# Designing a minibinder for a MazF-like toxin

How can a small helical protein cover a hydrophobic surface bordered by charged side chains? It must bury nonpolar atoms while leaving charges paired or in water. The target posing this problem is the PemK-like, MazF-like toxin of a type II toxin-antitoxin system from Pseudovibrio sp. Tun.PSC04-5.I4.

Target sequence: MRQGDLFQYRYLWAYQAKRGEEAGRKSRPCCLVIKVRDQLALFPCTTQEPEGRGRIYLEIPDLERKRANLDTRSFIVLDEFNIVRDGQLYDFESLRPQGQFSEQFLRKIARVLKDARAEKRQIQNTHRT

Starting binder, 78 residues: NNKLESAAITYMIIVRYAESEQEQIDALAGLFEEVKELMPGATDESKKEFVSEYSDEGLSIVKTSEELAERIRAIAAQ

Folding the sequences together gives this model.
Amino acid sequence: MRQGDLFQYRYLWAYQAKRGEEAGRKSRPCCLVIKVRDQLALFPCTTQEPEGRGRIYLEIPDLERKRANLDTRSFIVLDEFNIVRDGQLYDFESLRPQGQFSEQFLRKIARVLKDARAEKRQIQNTHRT
Amino acid sequence: NNKLESAAITYMIIVRYAESEQEQIDALAGLFEEVKELMPGATDESKKEFVSEYSDEGLSIVKTSEELAERIRAIAAQ
Repeated sequence: MRQGDLFQYRYLWAYQAKRGEEAGRKSRPCCLVIKVRDQLALFPCTTQEPEGRGRIYLEIPDLERKRANLDTRSFIVLDEFNIVRDGQLYDFESLRPQGQFSEQFLRKIARVLKDARAEKRQIQNTHRT
Repeated sequence: NNKLESAAITYMIIVRYAESEQEQIDALAGLFEEVKELMPGATDESKKEFVSEYSDEGLSIVKTSEELAERIRAIAAQ
């Protein structure tokens, strides 16, 4: 697994976790943006533009979408992520990445997160067990 | 603490993809400032330990110079 890789992963949305759900309902493309110690940070992609005040996301540029093997106009959501321990990979459909974002796009993601921290915007995580 | 962990991971992302040493320093200093806000019940020593741990993690991610490492540790010790 490399940083920037996309996996088909059973992502658990924060609102689902708050309702007591313990597993994602379907697989979706998720980007491994960083590994910190034994923790993988997975950010979800979606084909529906996020709605609601305070949502943080980027539209994935066409070249990056093709690098990521995303068939349709897509967005990466940046105000939430799942944390997965590297010994607990149950929710991956495959450990083979479907594609990979470029370093340049990952730097753009980091800049959006930097601006979000500076503006004190809400970013949350969900631990997966 | 969910907010603290989200902040720490986010700052590690900023450090990992930073384009300069100054940007790395600024990100880690930012984490230190947010720790003060997000750990109101913790002792100053616990806050400094948390910041030091993530500063060491950030330094390991990017293979920084010893001079930069000393600057970052000095900021974390404040």

All structures and binding outcomes here are computed, not measured. Each candidate is made from, and compared with, the working design, meaning the best so far.

## T10N

Problem: True or false: T10N weakens predicted binding.

Solution: False; it stays about the same. In helix 1, T10 rests against target L113 and R117. Asparagine loses L113 but reaches target I123 and hydrogen-bonds to R117, plausibly an even trade. T10 stays.

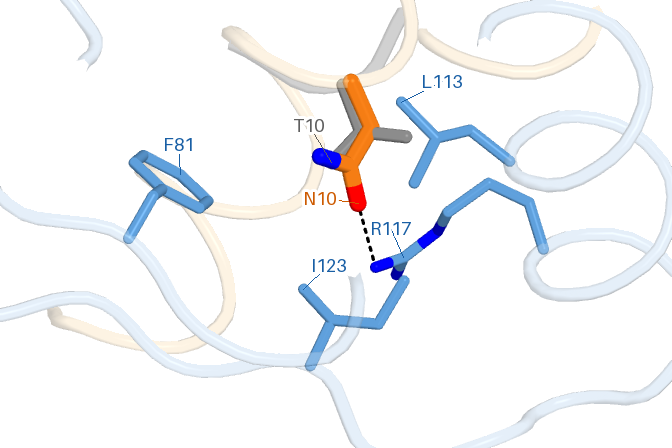
T10N, with the old side chain gray, the new one orange, and target F81, L113, R117 and I123 blue. Throughout, dashed lines are the polar contacts of just the one model drawn; only those that persist from model to model count as bonds in the text.

## E57V

Problem: Predict the effect of E57V on complex formation.

Solution: It is predicted to be favored, and V57 enters the working design. Both side chains touch target V36 and R37 from helix 4. Glutamate makes no salt bridge there, so valine may better suit this largely nonpolar contact.

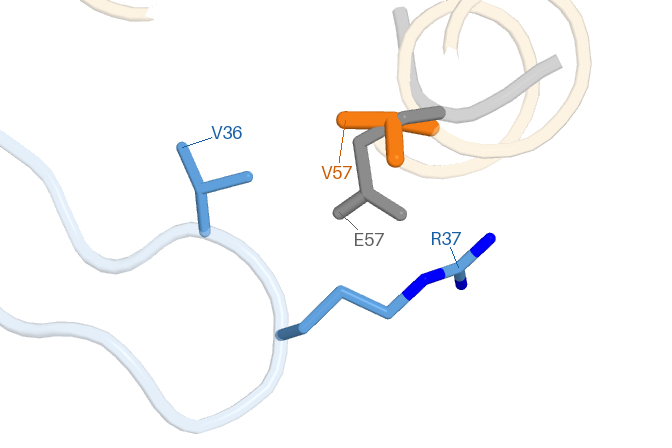
E57V beside target V36 and R37.

## S52A

Problem: Give a verdict on S52A: tighter, looser or the same?

Solution: About the same, as modelled. Neither residue keeps steady contact with the target from helix 3, so the hydroxyl seems dispensable. S52 stays.

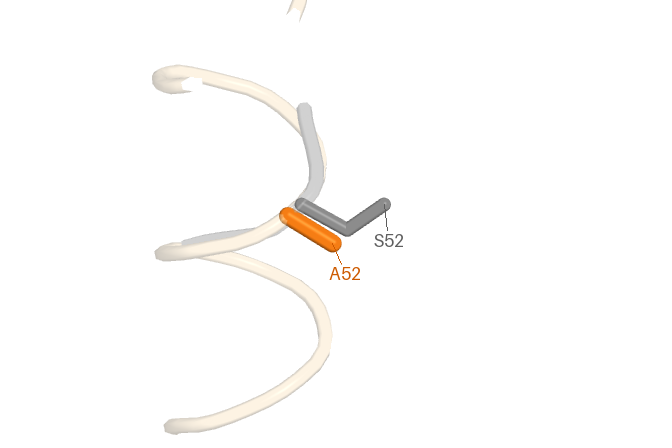
S52A, with no target residue near enough to draw.

## N2L, I13D, R16K and Y17H

Problem: True or false: N2L, I13D, R16K and Y17H together weaken binding.

Solution: True; predicted binding is far weaker, and the candidate is dropped. It cannot be placed reliably, so its contacts are unknown. In the working design, N2 hydrogen-bonds to target N125, R16 pairs with target E103, and Y17 lies against a target helix. Binder I13 nestles among target V33, I34, F43, A110 and L113. Burying a charge there is probably costly, though no substitution is tested alone.

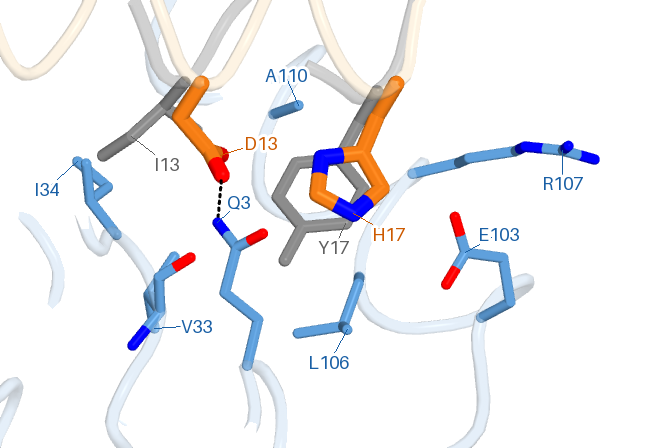
Y17H and I13D among target Q3, V33, I34, E103, L106, R107 and A110.

## E5Q

Problem: What does E5Q do to complex formation?

Solution: Little change is predicted. Glutamine preserves packing against target I83 and H127, while its hydrogen bond goes to target Q39 instead of H127. The charge appears unnecessary, but E5 stays.

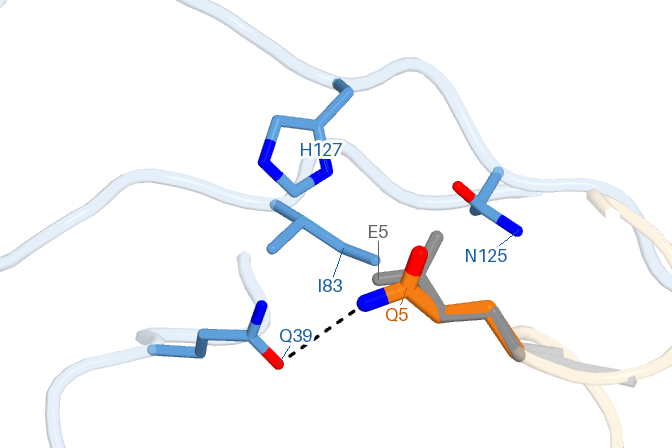
E5Q near target Q39, I83, N125 and H127.

## N2R, I13H, Y17R and E34P

Problem: Is binding tighter, looser or the same with N2R, I13H, Y17R and E34P?

Solution: Far looser, by prediction, with no trustworthy bound arrangement. Polar replacements for I13 and Y17 may spoil their packing. Proline cannot reproduce E34's salt bridge to target R117 and may distort helix 2. The effects cannot be separated, and no substitution is kept.

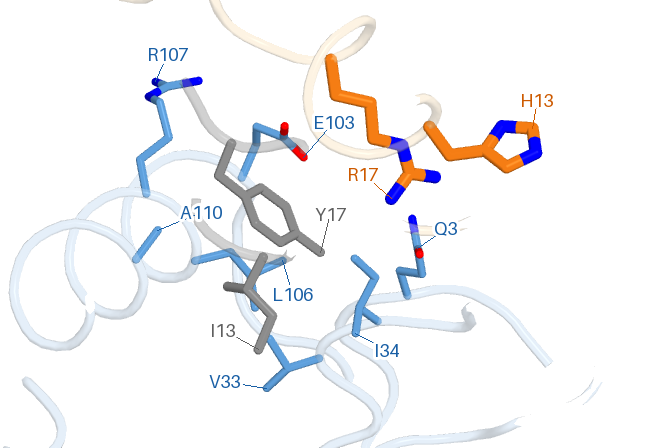
Y17R and I13H, laid onto the earlier design's pose, near target residues including V33, I34, L106 and A110.

## E23I

Problem: True or false: with E23I, the binder no longer holds the target as well.

Solution: False; predicted binding is similar. In helix 2, E23 forms a salt bridge with target K114, which isoleucine only grazes. That pair seems to contribute little. E23 stays.

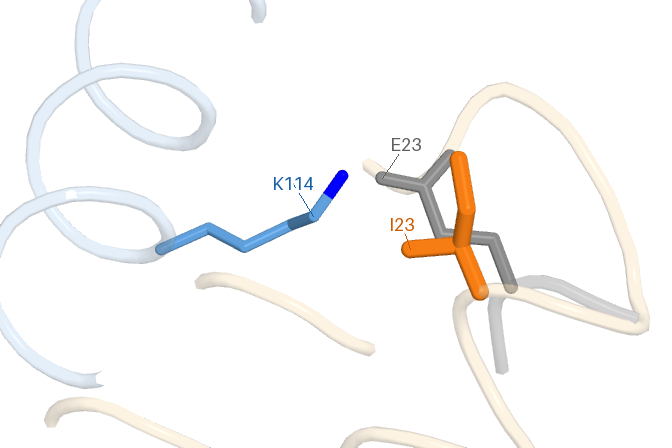
E23I beside target K114.

## L68A

Problem: Predict how L68A affects complex formation.

Solution: It is computed to be favored, and A68 is kept. Neither residue steadily touches the target from helix 5. Elsewhere, binder E37 gains a salt bridge to target K120, and binder N2 loses a hydrogen bond to target N125. The helices may settle differently, but no direct contact explains the gain.

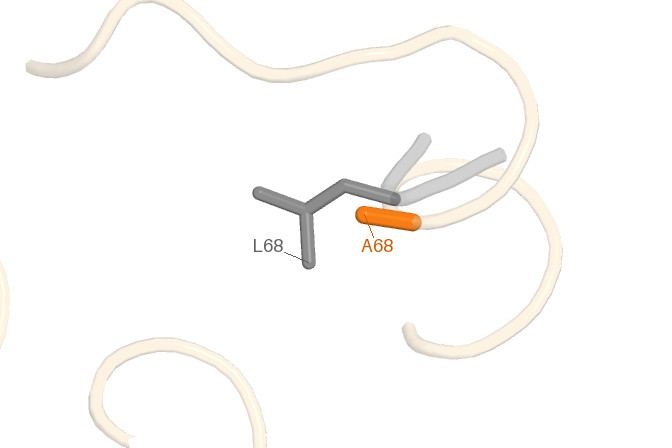
L68A, with no target residue within drawing range.

## E5V, Y11N, S46D and E53S

Problem: Give a verdict on E5V, Y11N, S46D and E53S: tighter, looser or the same?

Solution: Looser, as modelled, so none is kept. V5 touches target N125 instead of I83 and H127, N11 scarcely reaches target R117, and S53 lacks glutamate's salt bridge to target R37. Position 46 has no lasting contact either way. Binder T10 also loses its packing against target L113 and R117. Any of these losses could contribute.

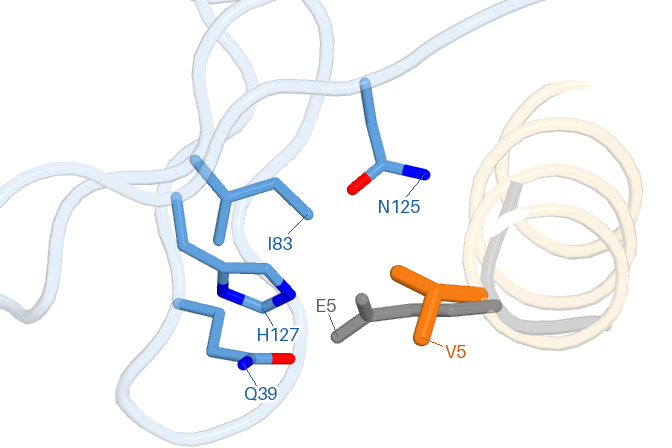
E5V near target Q39, I83, N125 and H127.

## R16E, M39Y, K47F and R73N

Problem: True or false: R16E, M39Y, K47F and R73N together weaken binding.

Solution: False; predicted binding improves, and all four are carried forward. Position 16 still touches target I34 but trades a salt bridge with target E103 for a hydrogen bond to target Q3. The other three make no steady contact. Binder Y17 also gains a hydrogen bond to Q3, binder I9 shifts from target V36 to I83, and the binder's S52 backbone bonds to target R37. No single substitution can take the credit.

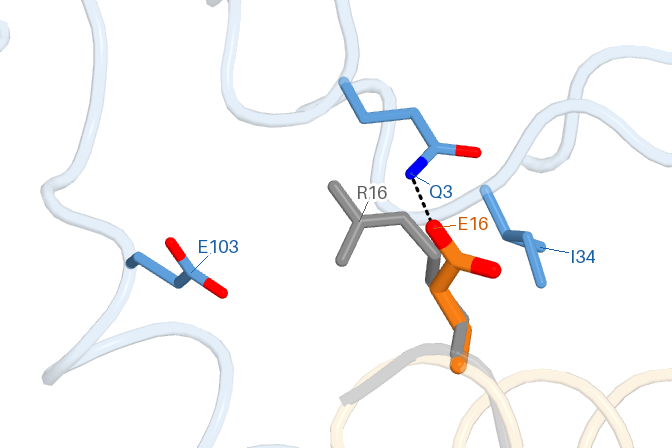
R16E beside target Q3, I34 and E103.

## I14L

Problem: How does complex formation respond to I14L?

Solution: It is predicted to be essentially unaffected. Leucine keeps isoleucine's contact with target K114 and adds target A110 and L113, while binder Y17 loses A110. Either hydrophobic shape seems adequate. I14 stays.

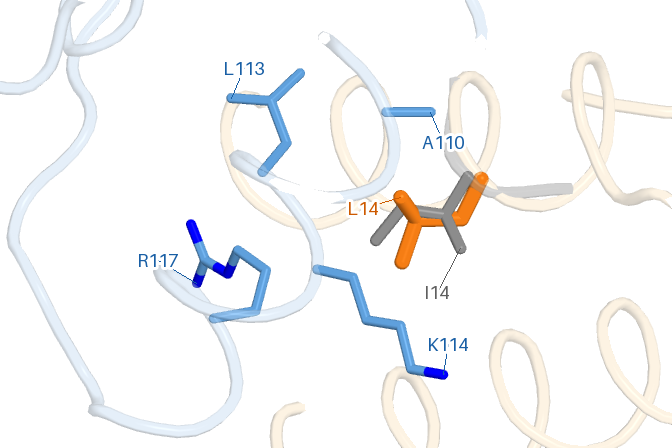
I14L near target A110, L113, K114 and R117.

## S55Y

Problem: Does S55Y make binding tighter, looser or the same?

Solution: Far looser, by prediction, so S55 stays. This loop serine just brushes target R37, and tyrosine only skims target V36 and R37. The contacts do not explain the loss; perhaps the ring strains the turn between helices 3 and 4.

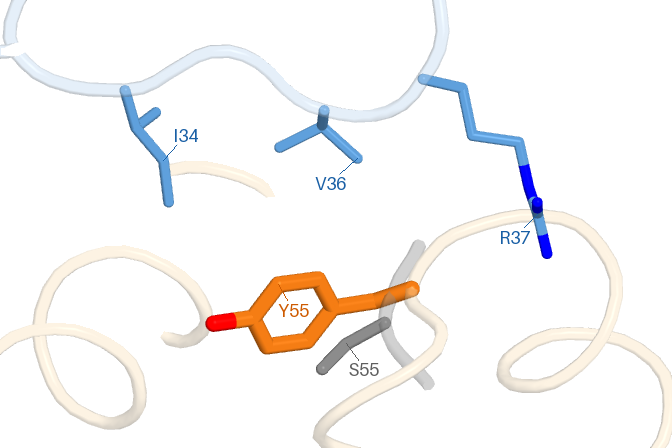
S55Y near target I34, V36 and R37.

## E5A

Problem: True or false: E5A lowers predicted affinity.

Solution: True, and E5 stays. Alanine loses the packing against target I83 and H127 and the hydrogen bond to H127. Binder S6 also loses its hydrogen bonds to target N125. Since glutamine is tolerated, reach and polarity probably matter more than charge.

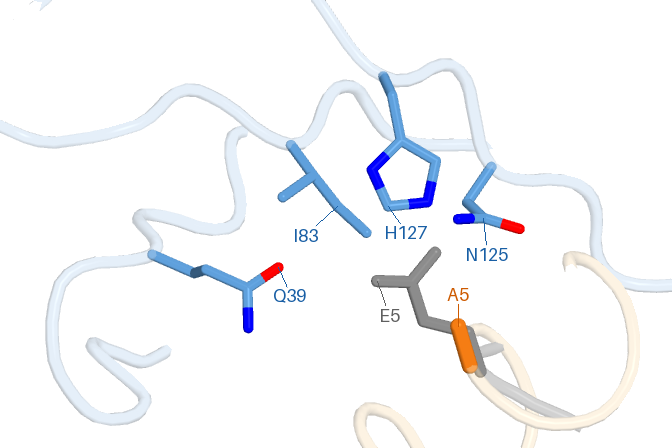
E5A near target Q39, I83, N125 and H127.

## Y54H

Problem: Predict the effect of Y54H on complex formation.

Solution: It is predicted to be strongly disfavored, so Y54 stays. Both rings touch target V36, but binder E5 and I9 now lose contact with target I83. The smaller, more polar histidine may cover V36 less well or alter how helix 1 sits.

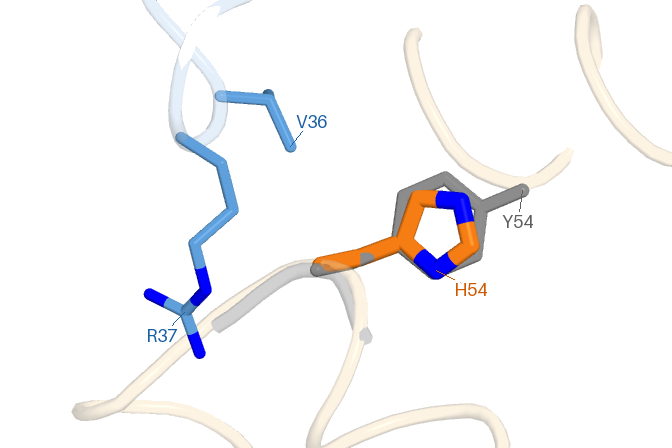
Y54H beside target V36 and R37.

## I14E

Problem: Give a verdict on I14E: tighter, looser or the same?

Solution: Looser, as computed, and I14 stays. Glutamate still touches target K114 and even adds a salt bridge to target R117. Since leucine is tolerated, the likely cost is drawing a charge out of water beside the hydrophobic patch.

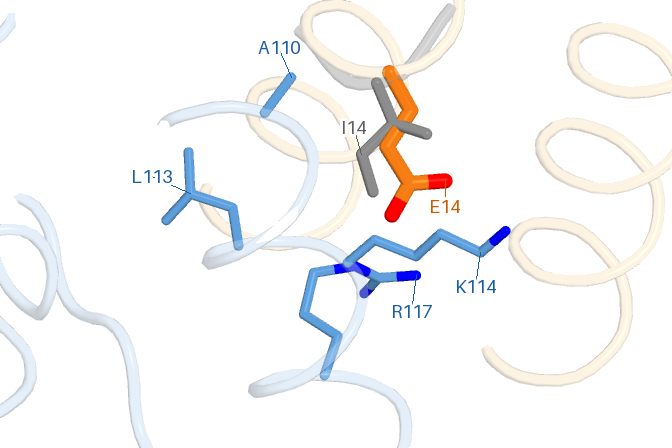
I14E near target A110, L113, K114 and R117.

## E53Q

Problem: True or false: E53Q weakens binding.

Solution: False; it is expected to be about equal. In this working design, E53 only grazes target V36 and R37, and glutamine likewise grazes R37, so there is little to lose. E53 stays.

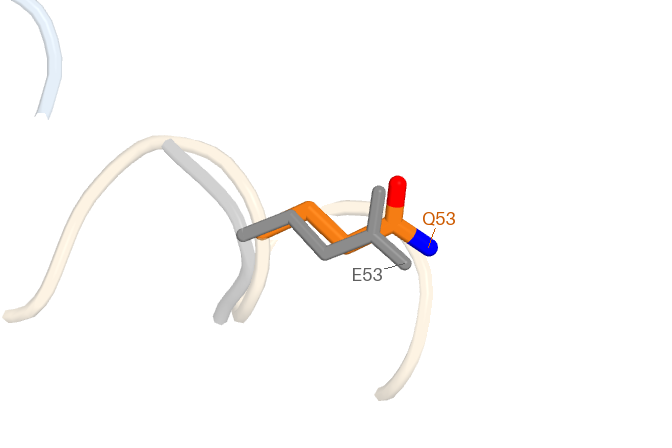
E53Q, with no target residue close enough to draw.

## The resulting design

The best design carries R16E, M39Y, K47F, E57V, L68A and R73N, and is predicted to bind far better than the start, with a confidently modelled interface.

Final sequence: NNKLESAAITYMIIVEYAESEQEQIDALAGLFEEVKELYPGATDESFKEFVSEYSDVGLSIVKTSEEAAERINAIAAQ

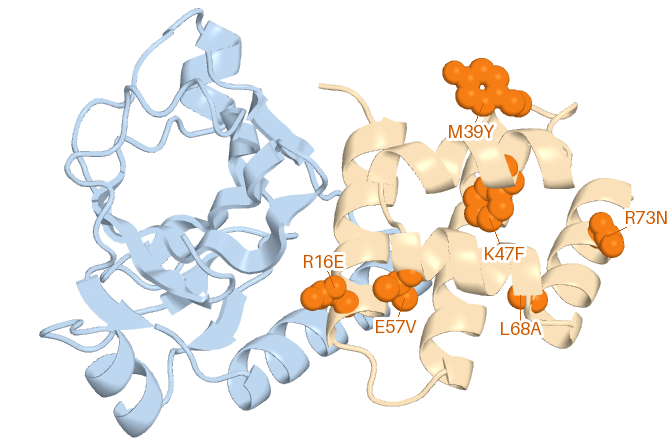
The final complex, with the target pale blue, the binder pale orange and the changed side chains as orange spheres.

## What this target wants

The predictions favor a helix with a hydrophobic center: I13 in the pocket around target F43, I9 against target F81 and I83, Y17 along target L106, R107 and A110, and isoleucine or leucine at 14. Around it, they favor a long polar side chain at 5 and retain hydrogen bonds from S6 to target N125 and from E16 to target Q3. Beyond that helix, they prefer tyrosine at 54, small residues at 55 and 68, and valine over glutamate at 57.

Binder E34, E37 and D56 pair with target R117, K120 and R37, respectively, although a salt bridge alone guarantees no gain. The predictions argue against a short side chain at 5, an acid at 14, histidine at 54, a bulky ring at 55 and, from combined substitutions only, polar replacements at 13 and 17.